# Fitting an antibody to the helices of a DUF2203 protein

This site asks an antibody to cover exposed hydrophobic side chains without stranding the charged groups around them. The target, a DUF2203 domain-containing protein from Myxococcota, presents tryptophan, isoleucine and leucine among arginines and carboxylates, which need polar partners wherever they lose water.

Target sequence: MASRYFTLEQAQALLPRVRKLMGQALQLHGHLRTAIARLGDAGHDIDWPLLRGEQELDEFDDEPAAQALAKARMIYLALREVVALIEGLGVEVKGVMEGLVDFRSWCDGEQEVVLCYKLGEPEIRFFHGLNDGFAGRRSVKGHEFTTERTSPTDTSQLEPMLTSE

Starting antibody Fv: VH: QVQLVQSGAEVKKPGASVKVSCKASGYTLGLDFINWVRQAPGQGLEWMGEIFLFRGSTYYDEKFQGRVTMTRDTSISTAYMELSRLRSDDTAVYYCARVDLLDDRNHLYWGQGTTVTVSS VL: DIQMTQSPSFLSASVGDRVTITCRASQSISSYLAWYQQKPEKAPKRLIYKASNLDSGVPSRFSGSGSGTEFTLTISSLQPEDFATYYCQQFYKRPYTFGQGTKLEIK

The predicted pose of the binder on its target:
């Protein structure tokens, strides 16, 4: 899937919608944990083929286990839909439980970065290089963020990890 | 964003045990599995087993049953794999990989690998 | 256990060639197959998940197809950086077995 690139203003404009959807995803994640715990208490530890419906419980399993699994499957599908809505905006969900999302951008016309947002922050205030992670966040202040590289040389070939993949 | 950092290389004698750690930098625990995969020199990838970080439940490939133990410490976001009664054919690079329970998997990550050498 | 068999084990091709690697499962795995690229001394990198979905940041020259027992990874126009070993892995049921690998050499 090709990355969508954002200016800071474009990313900020999406935040109300991203916040609402991320809040819903976090809530569904919590409900999924509860359903999975109930299934485990009924003697069945989940794996993701079972959660996805590609495999079923043994036909001899009791009704509470089947009900817990059915509930977990319903919540899982709802959570997948919410995450897909967020990513359909061109936003990368980096951690549902952590509330982390990234917006691809070009810093000062030269460096490919992500504008970094964590649920609970009032706005997007930080960015980092693609290899820097959350711990390497820097202030957006004093920088310009564009949807395209403006360097006189196409340096996408000089950044093989990102542009070749 | 999320990275898995593994413990350093180990040299062991036959009969010993090795315990490899896998720390999820920047990770707060959710509904993830840590898979352990090894690769002997010049060979393919071999799945060893997994641990569900939320409940601590494990599944081991039969080949390793009785010799492998997978654990985790959720307070420091770290998973462990211990292999006992080592023999020379356990020489391999051991990888951990994080697998999100949301299986349309925008979030699969691998550790850098830990070389374990078993020699007399 | 589900056995995964890749073919060919070795492949030599020129830059610009179309390359096809196949993976066969000993029983149906629906679409629960991933493709990995591994370069020497590096951890594997996932290219394709769920048989046909291109992973983020992976070049569009890579594609996956298949379901059931037969799967194909295709590189539409081979580049010098595609020299690597390729693995399939099923994740339909435990143990989540890998194919034996396909080493791609560029002429």
């Amino acid at each position: 899937m090709a990355s969508r690139y954002f200016t800071l203003e474009q990313a900020q404009a999406l935040l109300p919608r991203v916040r609402k959807l991320m809040g819903q995803a976090l809530q569904l994640h919590g409900h999924l944990r509860t359903a999975i715990a109930r299934l485990g208490d009924a003697g069945h530890d989940i794996d993701w083929p079972l959660l996805r419906g590609e495999q079923e419980l043994d036909e001899f399993d009791d009704e509470p286990a089947a009900q817990a699994l059915a509930k977990a499957r319903m919540i899982y599908l709802a959570l997948r839909e919410v995450v897909a809505l967020i990513e359909g905006l061109g936003v990368e969900v980096k951690g549902v439980m952590e509330g982390l999302v990234d917006f691809r951008s070009w810093c000062d016309g030269e460096q490919e970065v992500v504008l970094c947002y964590k649920l609970g922050e009032p706005e997007i205030r930080f960015f980092h290089g693609l290899n820097d992670g959350f711990a390497g966040r820097r202030s957006v202040k004093g920088h310009e963020f564009t949807t395209e590289r403006t360097s006189p040389t196409d340096t996408s070939q000089l950044e093989p990890m990102l542009t070749s993949e | 964003q999320v990275q898995l950092v593994q413990s350093g290389a180990e040299v062991k004698k036959p009969g010993a045990s090795v315990k490899v750690s896998c720390k999820a930098s920047g990770y707060t625990l959710g509904l993830d599995f840590i898979n352990w995969v090894r690769q002997a020199p010049g060979q393919g990838l071999e799945w060893m087993g997994e641990i569900f970080l939320f409940r601590g439940s494990t599944y081991y490939d039969e080949k390793f049953q009785g010799r492998v133990t997978m654990t985790r410490d959720t307070s420091i976001s770290t998973a462990y794999m211990e292999l006992s009664r080592l023999r020379s054919d356990d020489t391999a690079v051991y990888y951990c990989a994080r697998v999100d329970l949301l299986d349309d998997r925008n979030h699969l990550y691998w550790g850098q690998g830990t070389t374990v050498t078993v020699s007399s | 256990d589900i056995q995964m068999t890749q073919s060919p084990s070795f492949l030599s091709a020129s830059v610009g060639d179309r390359v096809t690697i196949t993976c066969r499962a000993s029983q149906s795995i629906s679409s629960y197959l991933a493709w990995y690229q591994q370069k020497p001394e590096k951890a594997p990198k996932r290219l394709i998940y769920k048989a046909s979905n291109l992973d983020s940041g992976v070049p569009s020259r890579f594609s996956g197809s298949g379901s059931g027992t037969e799967f194909t990874l295709t590189i539409s126009s081979l580049q010098p950086e595609d020299f690597a070993t390729y693995y399939c892995q099923q994740f339909y049921k435990r143990p989540y077995t890998f194919g034996q690998g396909t080493k791609l050499e560029i002429k």

All structures and binding outcomes here are computed predictions, not measurements. H: and L: mark the antibody's heavy and light chains, and unprefixed residues belong to the target. Numbering is sequential along each chain and follows no antibody scheme.

## The heavy chain's first and second loops

If I had to sum up the prediction for H:F52Y, it would be far worse binding than the starting design. H:Phe52 in CDR-H2 rests against Ile36 and Ile46, whereas the tyrosine variant cannot be placed reliably on the target. I suspect that a hydroxyl is costly to bury against two isoleucine side chains, neither of which can hydrogen-bond to it.

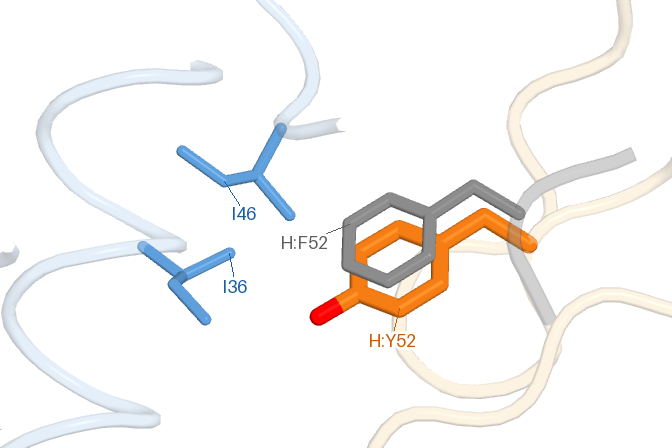
H:F52Y beside Ile36 and Ile46, with the old side chain gray, the new one orange and target residues blue. The close-ups each come from a single predicted structure, whose polar contacts are dashed; only those that persist from model to model count as bonds in the text.

The H:D32Y variant is predicted to bind more strongly, and becomes the running best. The CDR-H1 aspartate has no consistent partner, but tyrosine hydrogen-bonds to Glu98. Offering this carboxylate a neutral donor in place of another acid makes chemical sense. H:Tyr27 also gains packing against Leu100, while a few contacts elsewhere are lost.

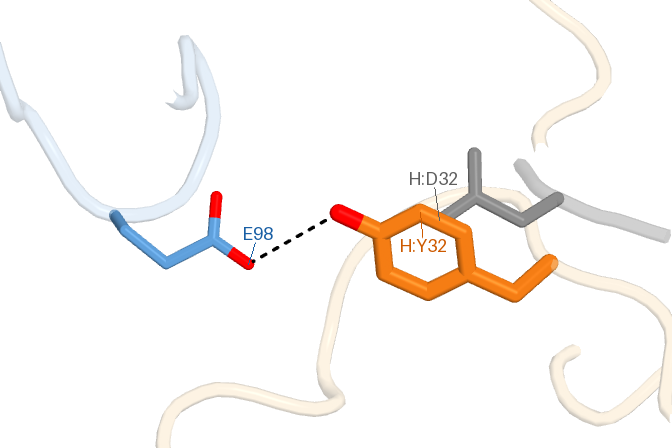
H:D32Y with the target's Glu98.

## CDR-H3 and the surfaces around Trp48

For H:L101V/H:R105K/L:S56F, predicted binding is higher, and all three substitutions carry forward. In CDR-H3, valine gives up leucine's packing against Ile46, Asp47, Trp48 and Leu51 but keeps the backbone hydrogen bond to Trp48. H:Lys105 only grazes Glu87, as the arginine does. In CDR-L2, an unengaged serine becomes a ring lying against Glu87, Val91 and Glu92. That added surface is a plausible source of the gain, but the pose shifts and no substitution is tested alone.

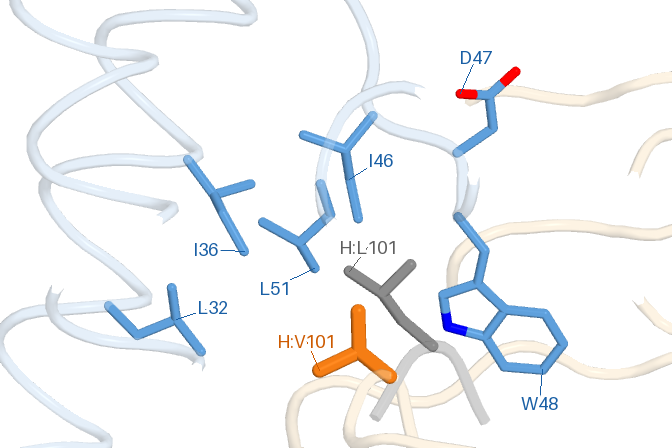
H:L101V among Leu32, Ile36, Ile46, Asp47, Trp48 and Leu51.

The binder carrying H:V101Y/H:L102F/H:N106L falls far short of the running best in predicted binding. H:Tyr101 packs against Trp48 in place of the backbone hydrogen bond, and H:Leu106 loses asparagine's faint contact there. H:Phe102 keeps Tyr76 but trades Leu79 and Arg80 for Ile36, Trp48 and Leu51. The pose moves, and H:Phe33 leaves Ile46. Two added rings may be more than this loop can seat without displacing its neighbors.

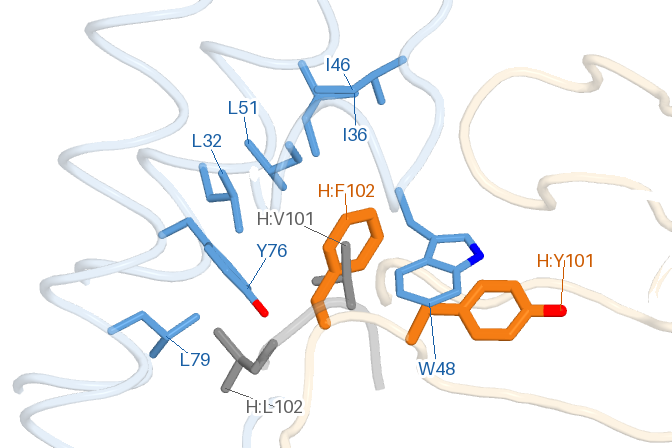
H:V101Y/H:L102F amid target residues including Ile36, Trp48, Leu51 and Tyr76.

H:R55Y/H:L102F/H:N106V vs. the running best: much weaker in the prediction, with no dependable docking. H:Arg55 normally forms salt bridges with Asp41 and Asp45, which tyrosine cannot do. The variant also replaces the leucine against Tyr76, Leu79 and Arg80, and the asparagine brushing Trp48. H:L102F is shared with the previous loss, which makes it suspect without isolating it.

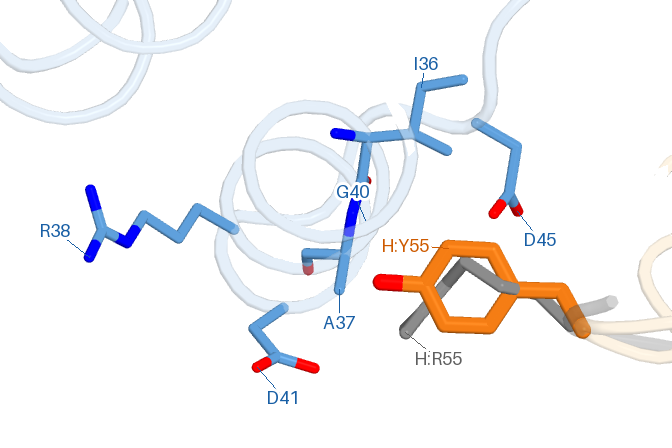
H:R55Y laid onto the earlier design's pose, near Ala37, Gly40, Asp41 and Asp45.

## The helical face and its charged border

The model suggests that H:L31K/H:K105I/L:Y92A leaves affinity far lower than before. No reliable complex emerges, so only the old contacts can guide us. H:Leu31 nestles among His29, Leu32, Arg33 and Ile36, where lysine would bring a charge against hydrophobic groups and an arginine. Alanine removes the L:Tyr92 ring from Glu54, and isoleucine removes a positive charge near Glu87. Any of these could contribute.

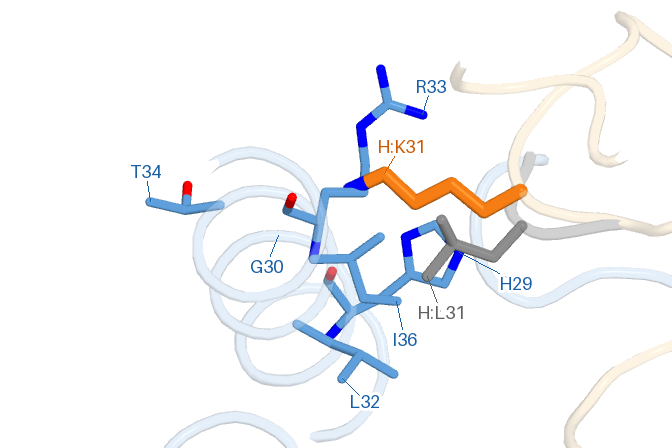
H:L31K laid onto the earlier design's pose, beside His29, Leu32, Arg33 and Ile36.

Summed up briefly, the prediction for H:F54E/H:D103S/L:Y96R is far worse. H:Glu54 forms a salt bridge with Arg33 but loses the ring's packing against Ile36 and Ala37. L:Arg96 pairs with Asp47 and stays against Trp48. H:Ser103 exchanges the Arg80 salt bridge and backbone bond to Tyr76 for a backbone bond to Arg52. Apparently the new ion pairs do not repay what is surrendered.

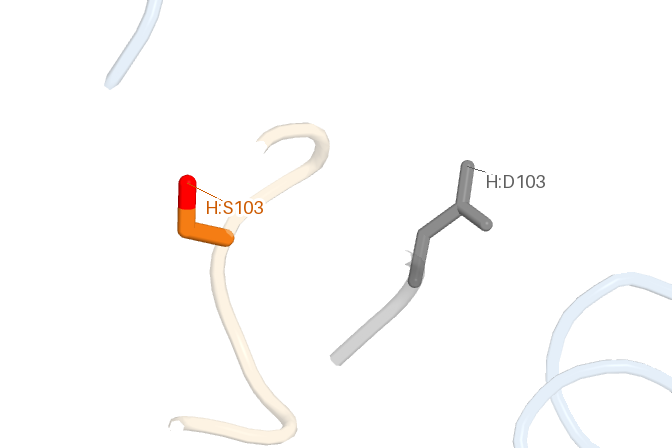
H:D103S with the old binder laid onto the new pose and no target residue close enough to draw.

## CDR-H3 and the light-chain rim

The H:H107L variant is expected to bind much less strongly. Neither side chain touches the target consistently, so direct contacts do not explain this. The pose shifts, with H:Phe33 and H:Phe52 both leaving Ile46 and H:Leu102 leaving Arg80. I infer an indirect effect on how the loop sits in this particular sequence.

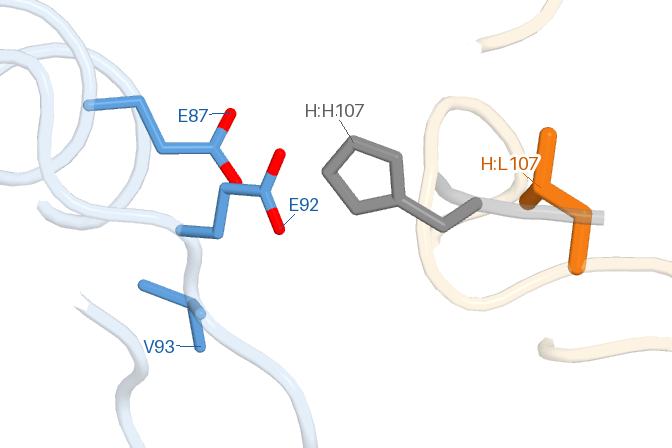
H:H107L with Glu87, Glu92 and Val93.

For H:D100V/H:D103Y/L:Y96W, computed binding is far lower, and the antibody finds no convincing placement. H:Asp100 only skims Trp48, but H:Asp103 pairs with Arg80, and L:Tyr96 already packs against Trp48. Removing two acids while adding bulk could spoil both charge pairing and fit.

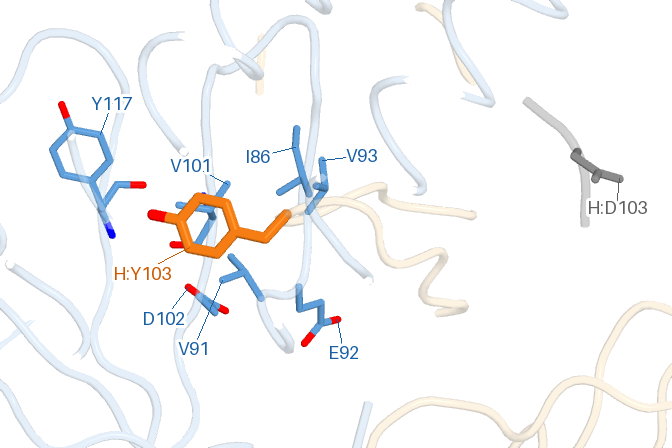
H:D103Y laid onto the earlier design's pose, with target residues including Ile86, Val91, Glu92 and Val93.

Carrying H:Y32D/H:H107K/L:F56S, the binder is predicted to underperform the running best by a wide margin. The two reversions remove the tyrosine's contacts with Glu98 and the phenylalanine's with Glu87, Val91 and Glu92. In the shifted pose, L:Ser56 merely brushes Arg104, and H:Lys107 makes only glancing contact with Val93 through Gly95. This fits a useful role for the two rings, although the lysine confounds the comparison.

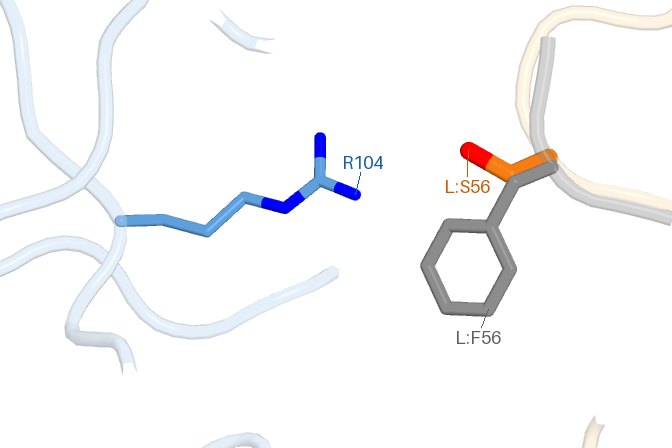
L:F56S near Arg104, with the old binder laid onto the new pose.

H:K105R/H:H107L/L:F56S vs. the running best: weaker predicted binding. H:Arg105 turns a faint contact with Glu87 into a salt bridge, and L:Ser56 hydrogen-bonds to Arg104, but the phenylalanine's packing is gone. H:Leu107 again has no steady partner. The loss is smaller than with H:H107L alone, suggesting that the effect of this leucine may depend on its surroundings.

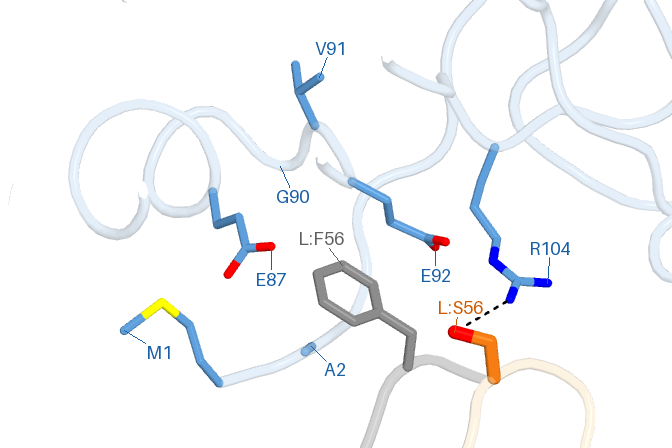
L:F56S among target residues including Glu87, Val91, Glu92 and Arg104.

## Along Ile36, Ile46 and Trp48

The model suggests that H:G26W/H:F54Y/H:V101E lowers affinity. Tryptophan reaches Glu98, Leu100, Lys118 and Phe134, where glycine has no lasting contact. H:Tyr54 hydrogen-bonds to the Arg33 backbone but loses Ala37, and H:Glu101 bonds to His29 while packing against Trp48. The cost may lie in putting a carboxylate beside that indole, or in losing the valine's backbone bond to Trp48 and the H:Arg98 bond to the Lys94 backbone.

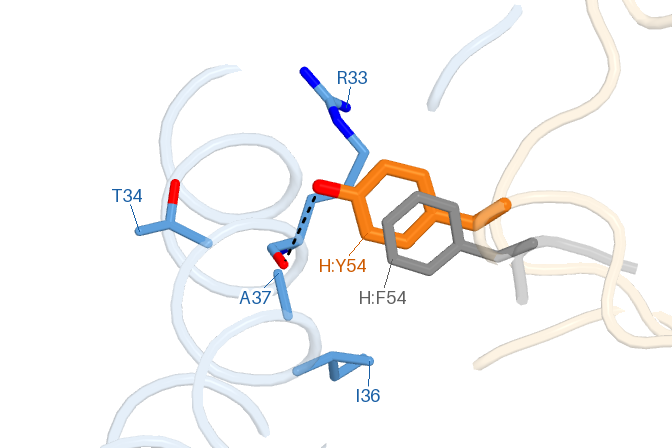
H:F54Y beside Arg33, Thr34, Ile36 and Ala37.

My summary of the prediction for H:F33L is far worse. H:Phe33 in CDR-H1 lies against Ile46, and with leucine the complex is no longer well defined. Hydrophobicity alone seems insufficient here, and the ring's reach or flat shape probably matters.

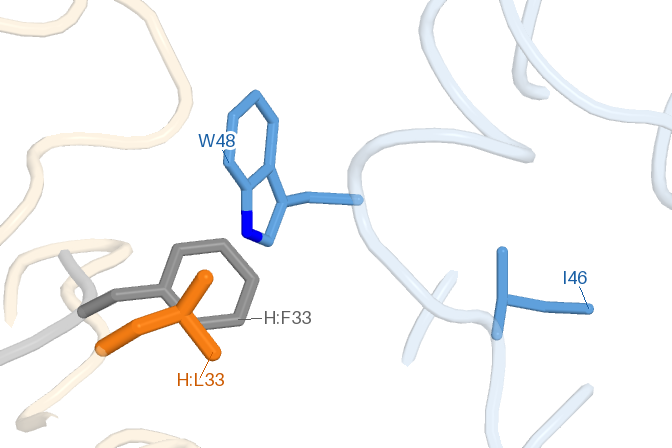
H:F33L with Ile46 and Trp48.

The L:K93A variant probably binds much less strongly, according to the model. This CDR-L3 lysine hardly touches Pro49, yet the alanine variant has no trustworthy pose. So slight a contact does not explain the loss.

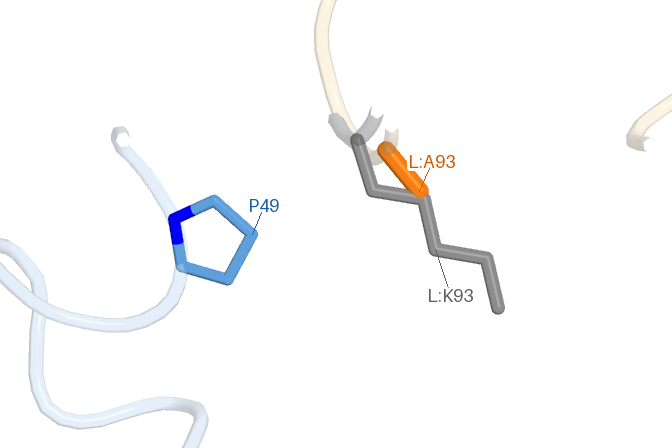
L:K93A laid onto the earlier design's pose, near Pro49.

For H:V99S/H:N106M/H:H107L, predicted binding is higher, and this becomes the running best. H:Ser99 preserves valine's contact with Trp48, while H:Met106 packs against that residue where asparagine only grazes it. A flexible, nonpolar methionine is well suited to an indole surface. H:Leu102 also gains Val83, and L:Phe56 a backbone hydrogen bond to Arg104. H:Leu107 still has no steady contact. Since it is harmful alone, one or both of its companions presumably compensate for it or accommodate it.

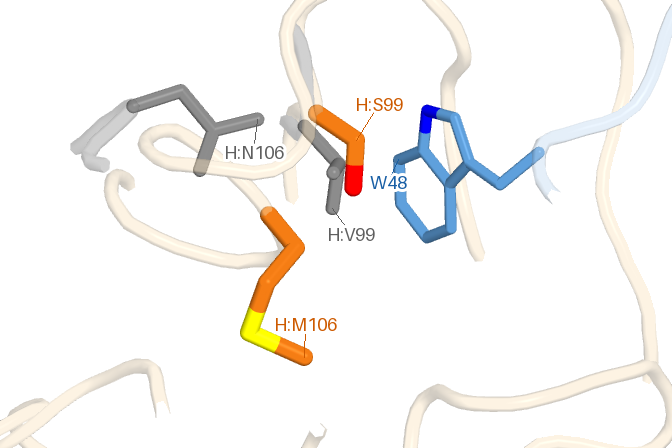
H:V99S/H:N106M around Trp48.

## The assembled interface

That last variant is the best overall, with a confidently modelled interface and far better predicted binding than the start. It carries H:D32Y/H:V99S/H:L101V/H:R105K/H:N106M/H:H107L/L:S56F.

Final sequence: VH: QVQLVQSGAEVKKPGASVKVSCKASGYTLGLYFINWVRQAPGQGLEWMGEIFLFRGSTYYDEKFQGRVTMTRDTSISTAYMELSRLRSDDTAVYYCARSDVLDDKMLLYWGQGTTVTVSS VL: DIQMTQSPSFLSASVGDRVTITCRASQSISSYLAWYQQKPEKAPKRLIYKASNLDFGVPSRFSGSGSGTEFTLTISSLQPEDFATYYCQQFYKRPYTFGQGTKLEIK

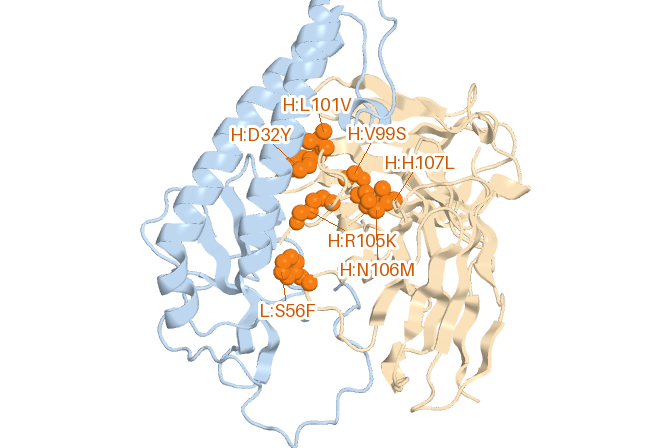
The whole final complex, with the target pale blue, the binder pale orange and side chains that differ from the start as orange spheres.

The predictions favor a largely nonpolar center. H:Leu31 and phenylalanines at H:33, H:52 and H:54 cover Ile36 and Ile46. Trp48 is surrounded by H:Ser99, H:Met106, L:Phe91 and L:Tyr96, with a backbone bond from the compact H:Val101. Nearby, H:Leu102 fits against Tyr76, Leu79, Arg80 and Val83.

Around that center, they favor rings at H:Tyr32 for Glu98 and L:Phe56 for the Glu87 to Glu92 surface. Matched charges complete the border: H:Arg55 with Asp41, H:Asp103 with Arg52 and Arg80, and H:Lys105 with Glu87.

Single substitutions argue against adding a hydroxyl at H:52, removing the ring at H:33, trimming L:Lys93, or introducing H:Leu107 alone. Combined variants argue, less specifically, against added aromatic bulk at H:101 to H:103 and charges at H:31, H:54 or H:101. Above all, the predictions favor keeping the existing packing over trading it for another salt bridge or hydrogen bond.